# Substitutions in a nanobody against a DUF1413 domain-containing protein

The target is a DUF1413 domain-containing protein from Eubacteriales.

Target sequence: MDLLSRAIGRLETLDSNTQFILEDLFTSKEWSNLQNLNQTYSLGRSFKKVVDLNVLSVEALPDNGGTQRYKKI

Starting nanobody, numbered sequentially along the chain: QWQLVESGGGLVQAGGSLRLSCTASGFTSSNYHGGWYRQTAGNEREWVAFINNGGGTAYADSVKGRFTISRDNAKNTVYLQMNSLKPEDTAVYYCAAYYRYRFHGFHWGQGTPVTVSS

Computed backbone of the complex, before any changes:
């Protein structure tokens, strides 16, 4: 199972109105492995592109330079 | 309420093709986003493909170049054309639909099993 598919599957289990960042969809072990492989930026870009298609029950929250925040709808 | 009905699953040899269909009933508008997920025993359900109401698409890396999602708004139907099938594509495939406005909800079909034999 690829990382993007895993993230998308997991977000569907979140309660409505939950705010989250991409890291929240992974265990600490999984996220540390992604950091060690320098994959967090590319995963973040791919996830945001899917969110922007408006196909997920998720909205990107406004952010001004920090980690992209999202809300489960 | 409205329902999603999948069809087209079955047994196919590796290298073969299948076309899955998902028809929305009880819905009077094409104003929804379609998707496909799949699940193998003992594993989390994984996303496969999405198509938005404007025809924009996205695919999981594991299926890109082999699977094509499409829609026929006149029939309220979303399709998944699966080509170059591999044994690892064996799963129960679930249709999904998402309606973002005041009738929010992510809706699932019952699932259609796909088995790819080597």
């Amino acid at each position: 199972m690829d990382l993007l598919s895993r993230a998308i599957g997991r977000l569907e289990t979140l309660d409505s109105n939950t705010q989250f960042i991409l890291e929240d969809l992974f265990t600490s072990k999984e996220w540390s492995n992604l950091q060690n492989l320098n994959q967090t930026y590319s995963l973040g870009r791919s996830f945001k592109k899917v969110v922007d298609l408006n196909v997920l029950s998720v909205e990107a929250l406004p952010d001004n330079g920090g980690t992209q925040r999202y809300k489960k709808i | 309420q409205w329902q999603l009905v999948e069809s087209g699953g079955g047994l196919v040899q590796a290298g073969g093709s299948l076309r899955l269909s998902c028809t929305a009933s009880g819905f009077t508008s094409s104003n929804y986003h379609g998707g496909w997920y799949r699940q193998t025993a003992g594993n989390e359900r994984e996303w496969v493909a999405f198509i938005n109401n404007g025809g924009g698409t996205a695919y999981a890396d594991s299926v890109k170049g082999r699977f094509t999602i499409s829609r026929d708004n006149a029939k309220n139907t979303v399709y998944l054309q699966m080509n170059s099938l591999k044994p690892e594509d064996t799963a129960v495939y679930y249709c999904a639909a998402y309606y973002r406005y005041r009738f929010h909800g992510f809706h699932w079909g019952q699932g259609t099993p796909v088995t790819v034999s080597s």

All structures and changes in binding described here come from computation, not from experiment.

## F50H

What happens when histidine replaces the binder's F50 in CDR2?

Predicted affinity falls. F50 lies against the target's I8, V50 and V55, and with histidine the complex cannot be modelled reliably. A smaller, more polar ring is probably a poor partner for these aliphatic side chains. The starting sequence remains the working design.

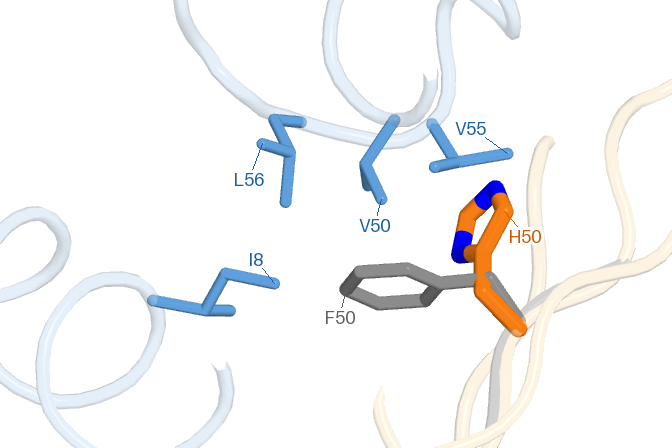
F50H laid onto the earlier pose, with the old side chain gray, the new one orange and target residues I8, V50, V55 and L56 blue. In every panel, a dashed line is a polar contact in that particular model; a bond that most other predictions lack is treated as absent in the text.

## A58G

How does the binder fare with glycine in place of A58 in CDR2?

The variant comes out behind in the prediction and is dropped. A58 only grazes the target's L53, yet without its methyl group the binding mode becomes uncertain. So light a contact hardly explains the loss; glycine may also loosen the local backbone.

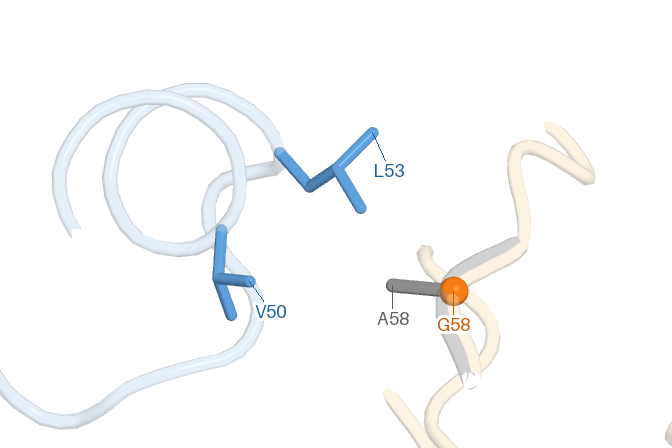
A58G laid onto the earlier pose, beside target residues V50 and L53.

## I51D

What does aspartate do at the binder's I51, also in CDR2?

It is predicted to be deleterious, so isoleucine stays. I51 has no consistent contact with the target, but the variant finds no dependable placement. The effect is probably indirect: this position usually faces the nanobody's core, where a charge could disturb the support for CDR2.

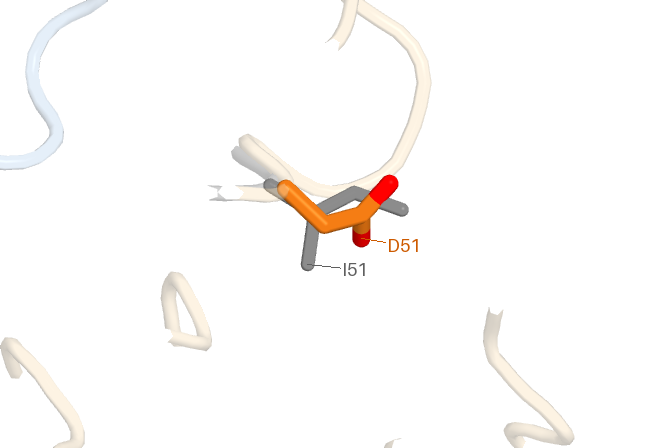
I51D, with no target residue near enough to be drawn.

## I51V

And what does valine do at the same position?

Predicted affinity is about unchanged, and the working design keeps I51. Where isoleucine makes no regular contact, valine just brushes the target's V55. Taken with I51D, this suggests that the position needs hydrophobic character more than an exact size.

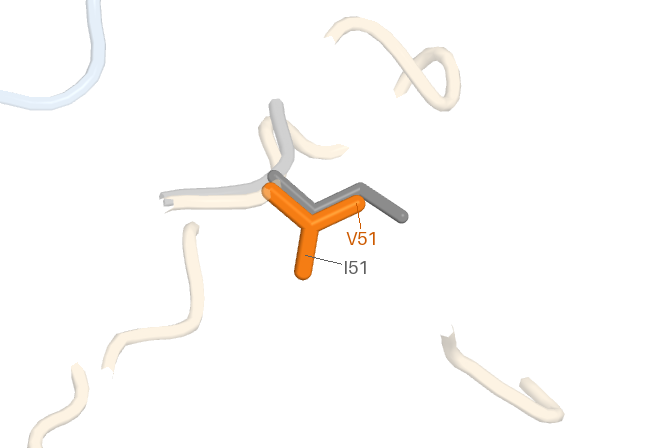
I51V, with no target residue within drawing distance.

## H33I

What follows from exchanging the binder's H33 in CDR1 for isoleucine?

The substitution is predicted to be neutral and is not kept. Isoleucine still rests against the target's V55 but cannot make histidine's hydrogen bond to the backbone of target N54.

The binder also shifts. Its Y37 gains a hydrogen bond to target S5, and its W47 and N52 meet target K49 and V55, respectively. Meanwhile its F50 leaves V55, and its R100 loses a hydrogen bond to N54. These gains and losses may roughly cancel.

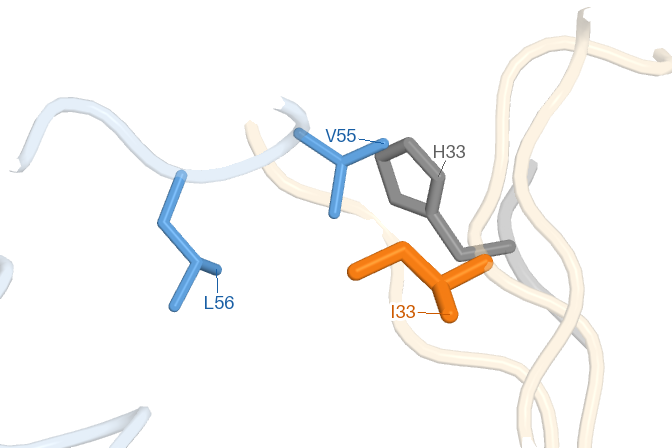
H33I with the old binder laid onto the new pose, near target residues V55 and L56.

## F50Y

How does tyrosine compare with phenylalanine at binder position 50?

The calculation disfavors it, and F50 stays. The fit against the target's I8, V50 and V55 gives way to an unresolved binding mode. Tyrosine adds only a hydroxyl, so both this variant and F50H suggest a patch that accepts polar groups poorly.

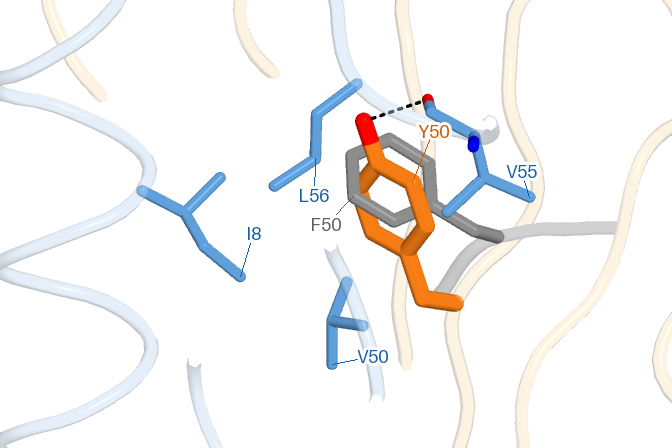
F50Y among target residues I8, V50, V55 and L56.

## F106I

What is the effect of isoleucine at the binder's F106 in CDR3?

The two designs come out about level in the prediction, so nothing is carried forward. Either side chain makes only glancing contact with the target's E12. In this working design, the aromatic ring seems to offer little that another hydrophobic group cannot.

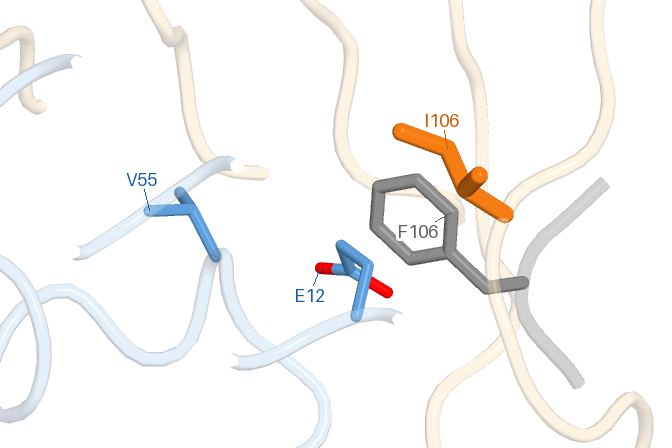
F106I beside target residues E12 and V55.

## G56A

Does it matter if the binder's G56 in CDR2 becomes alanine?

The calculation shows no clear preference, and glycine remains. Both residues sit at the edge of contact with the target's L53. There appears to be room for a methyl group, but little for it to gain.

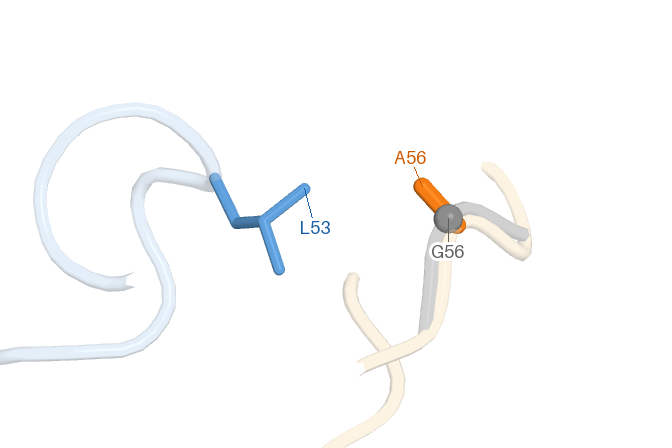
G56A next to target residue L53.

## Y98N

What happens when asparagine takes the place of the binder's Y98 in CDR3?

Predicted affinity rises sharply, and Y98N enters the working design. Tyrosine leans on the target's V55 and L56, whereas asparagine forms hydrogen bonds to the backbone of V55 and to target S57. A short amide can both donate and accept hydrogen bonds, which probably suits the exposed polar groups of this loop better than a bulky ring does.

Elsewhere, binder R100 loses its hydrogen bond to target N54. In the framework, binder S62 gains a backbone hydrogen bond with target D2, and binder D61 settles against D2 despite their shared negative charge. The benefit may therefore not be entirely local.

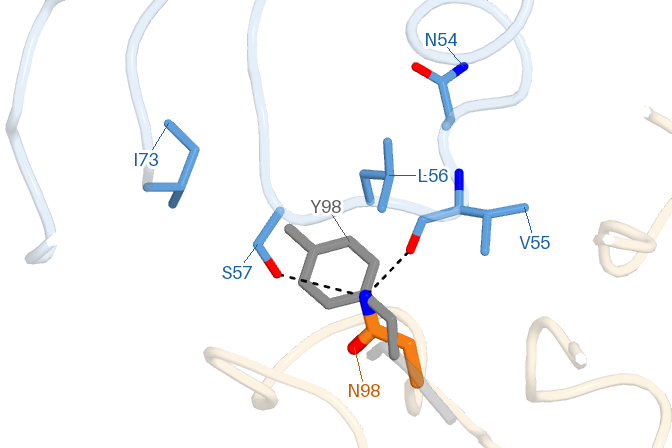
Y98N with target residues N54, V55, L56, S57 and I73.

## T57I

With N98 in place, how does isoleucine fare at the binder's T57 in CDR2?

It comes out far behind in the prediction and is discarded. Threonine scarcely reaches the target's L53, and the variant has no well-defined position on the target. That faint contact does not account for so large a loss, though the extra bulk might crowd the site.

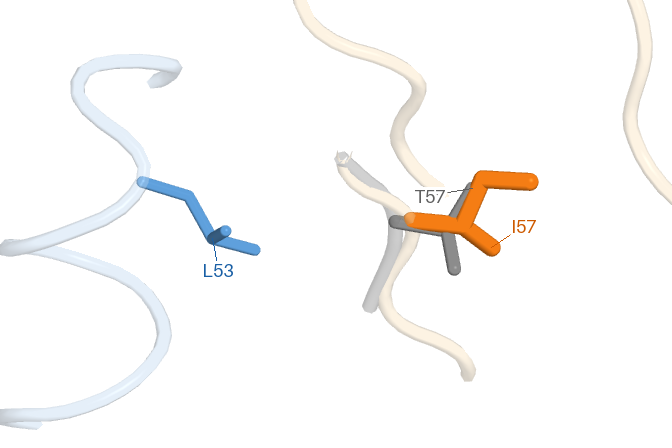
T57I near target residue L53.

## F103D

What comes of changing the binder's F103 in CDR3 to aspartate?

The change is predicted to be strongly deleterious, so F103 is retained. Phenylalanine only skims the target's S57, yet with aspartate no trustworthy complex emerges. The contacts leave this unexplained. Possibly the ring helps shape CDR3 in a way that a small, charged side chain cannot.

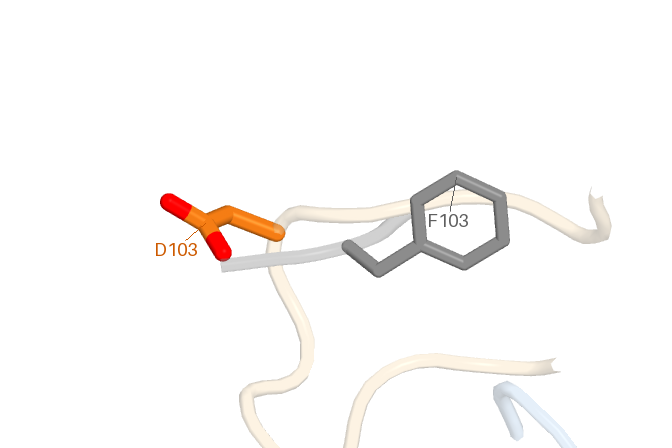
F103D, with no target residue close enough to appear.

## F106W

How does the working design respond to tryptophan at position 106 of its CDR3?

This variant is favored by the calculation, and F106W joins Y98N. In the N98 background, F106 lies against the target's E12, V55 and L56, while tryptophan keeps only V55. Binder A58 gains packing with target V50, and binder S62 with target D2.

Against that, binder H33 stops packing against target N54, binder E44 loses a salt bridge to target R10, and binder N98 loses its bond to the V55 backbone. The larger ring may seat the binder more favorably, but this mixed exchange gives no clear reason.

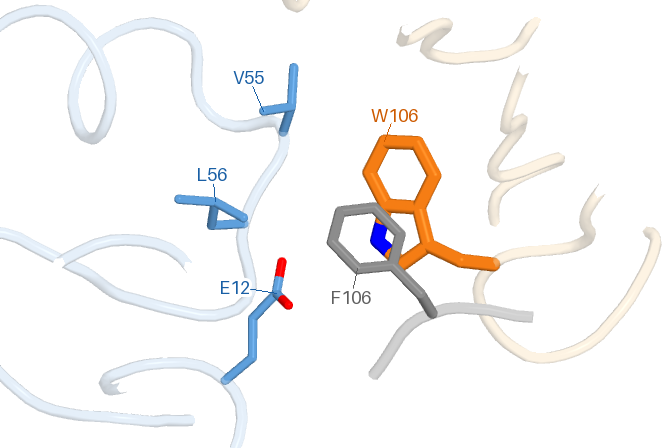
F106W alongside target residues E12, V55 and L56.

## G56M

What does methionine do at the binder's G56?

Predicted affinity drops, and the working design keeps glycine. Methionine, like glycine, makes only marginal contact with the target's L53, so the contacts do not show why. Since alanine is neutral in an earlier background, the cost may come from a long side chain with nowhere useful to pack.

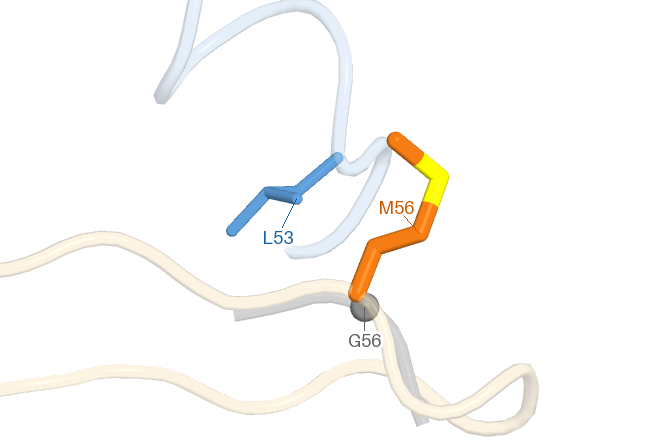
G56M beside target residue L53.

## A58Y

What is the result of placing tyrosine at the binder's A58?

The calculation strongly disfavors it, and alanine stays. A58 now nestles against the target's V50 and L53, and the tyrosine variant cannot be placed with any certainty. The ring probably does not fit there. With glycine also behind in the prediction, a methyl group seems close to the preferred size.

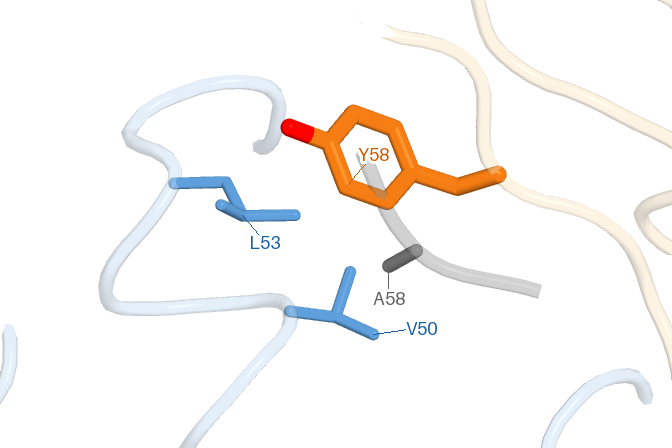
A58Y with target residues V50 and L53.

## T57V

How does valine compare with threonine at binder position 57?

It is predicted to be neutral and is not adopted. Threonine lightly touches the target's K49 and L53; valine retains only the touch on L53, and binder A58 slips away from target V50. Valine is close to threonine in shape but lacks its hydroxyl, so the predicted penalty for isoleucine more likely reflects size than lost polarity.

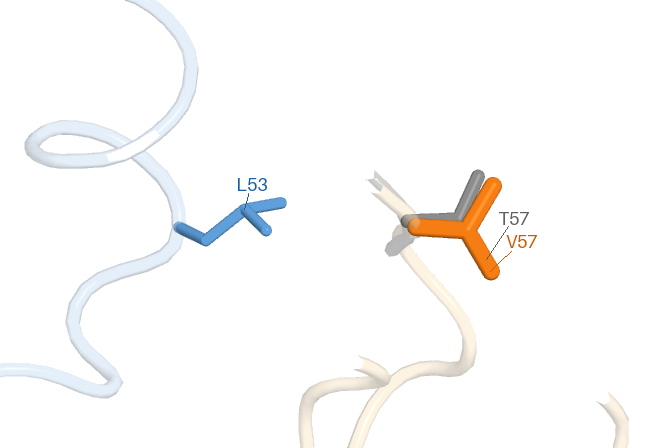
T57V next to target residue L53.

## H33N

What changes when the binder's H33 in CDR1 becomes asparagine?

The variant comes out ahead in the prediction, and H33N is added to the working design. Asparagine stays against the target's V55 but gives up the hydrogen bond to the backbone of target N54. Binder N98 regains its bond to the V55 backbone, while packing is lost between binder A58 and target V50 and L53, and between binder S62 and target D2.

H33I also gives up the N54 bond at no predicted cost, so that bond looks dispensable. Asparagine may help by letting N98 settle against the target loop. The isoleucine variant still has Y98, however, so the two are not directly comparable.

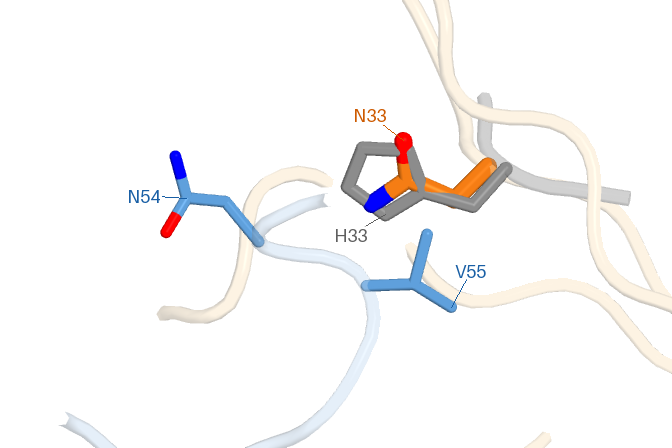
H33N near target residues N54 and V55.

## N52W

How does the binder fare with tryptophan instead of N52 in CDR2?

Predicted affinity falls steeply, and N52 is kept. Asparagine forms a hydrogen bond to the backbone of the target's L53, and with tryptophan no convincing arrangement is found. The large indole probably both removes that bond and obstructs a close approach.

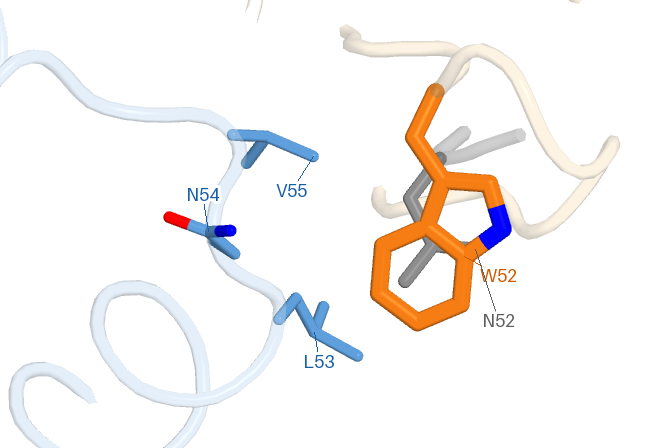
N52W with target residues L53, N54 and V55.

## H33N/Y98N/F106W

Which design is best overall?

The nanobody carrying H33N/Y98N/F106W comes out far ahead of the start in the prediction, and its interface is modelled with confidence.

Final sequence: QWQLVESGGGLVQAGGSLRLSCTASGFTSSNYNGGWYRQTAGNEREWVAFINNGGGTAYADSVKGRFTISRDNAKNTVYLQMNSLKPEDTAVYYCAANYRYRFHGWHWGQGTPVTVSS

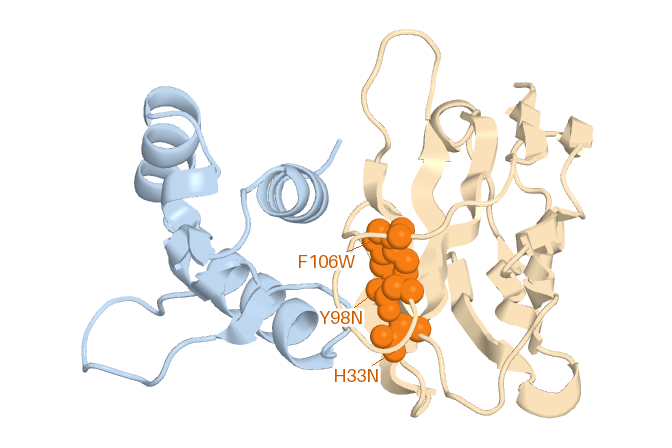
The whole final complex, with the target pale blue, the binder pale orange and the side chains of H33N/Y98N/F106W as orange spheres.

What does this target want from a binder?

The predictions favor an aromatic center bordered by short polar side chains. Binder F50 covers the target's I8, V50, V55 and L56, and binder W106 lies on V55, with a hydrogen bond to target E12 in the final model. Binder N52 and N98 bond to the target backbone at L53 and V55, respectively, while binder N33 rests against V55. Asparagine at 98 brings the largest predicted gain.

The framework also takes part, although no variant tests it. Binder W47 meets target L4, S5 and I8, binder Y37 bonds to E12, and binder E46, D61 and S62 gather around the target's M1 and D2.

The predictions argue against polar rings at binder position 50, aspartate in place of the hydrophobic residues at 51 and 103, glycine at 58, and bulky replacements at 52, 56, 57 and 58. They favor a compact CDR2 that keeps its starting residues, even those that hardly reach the target.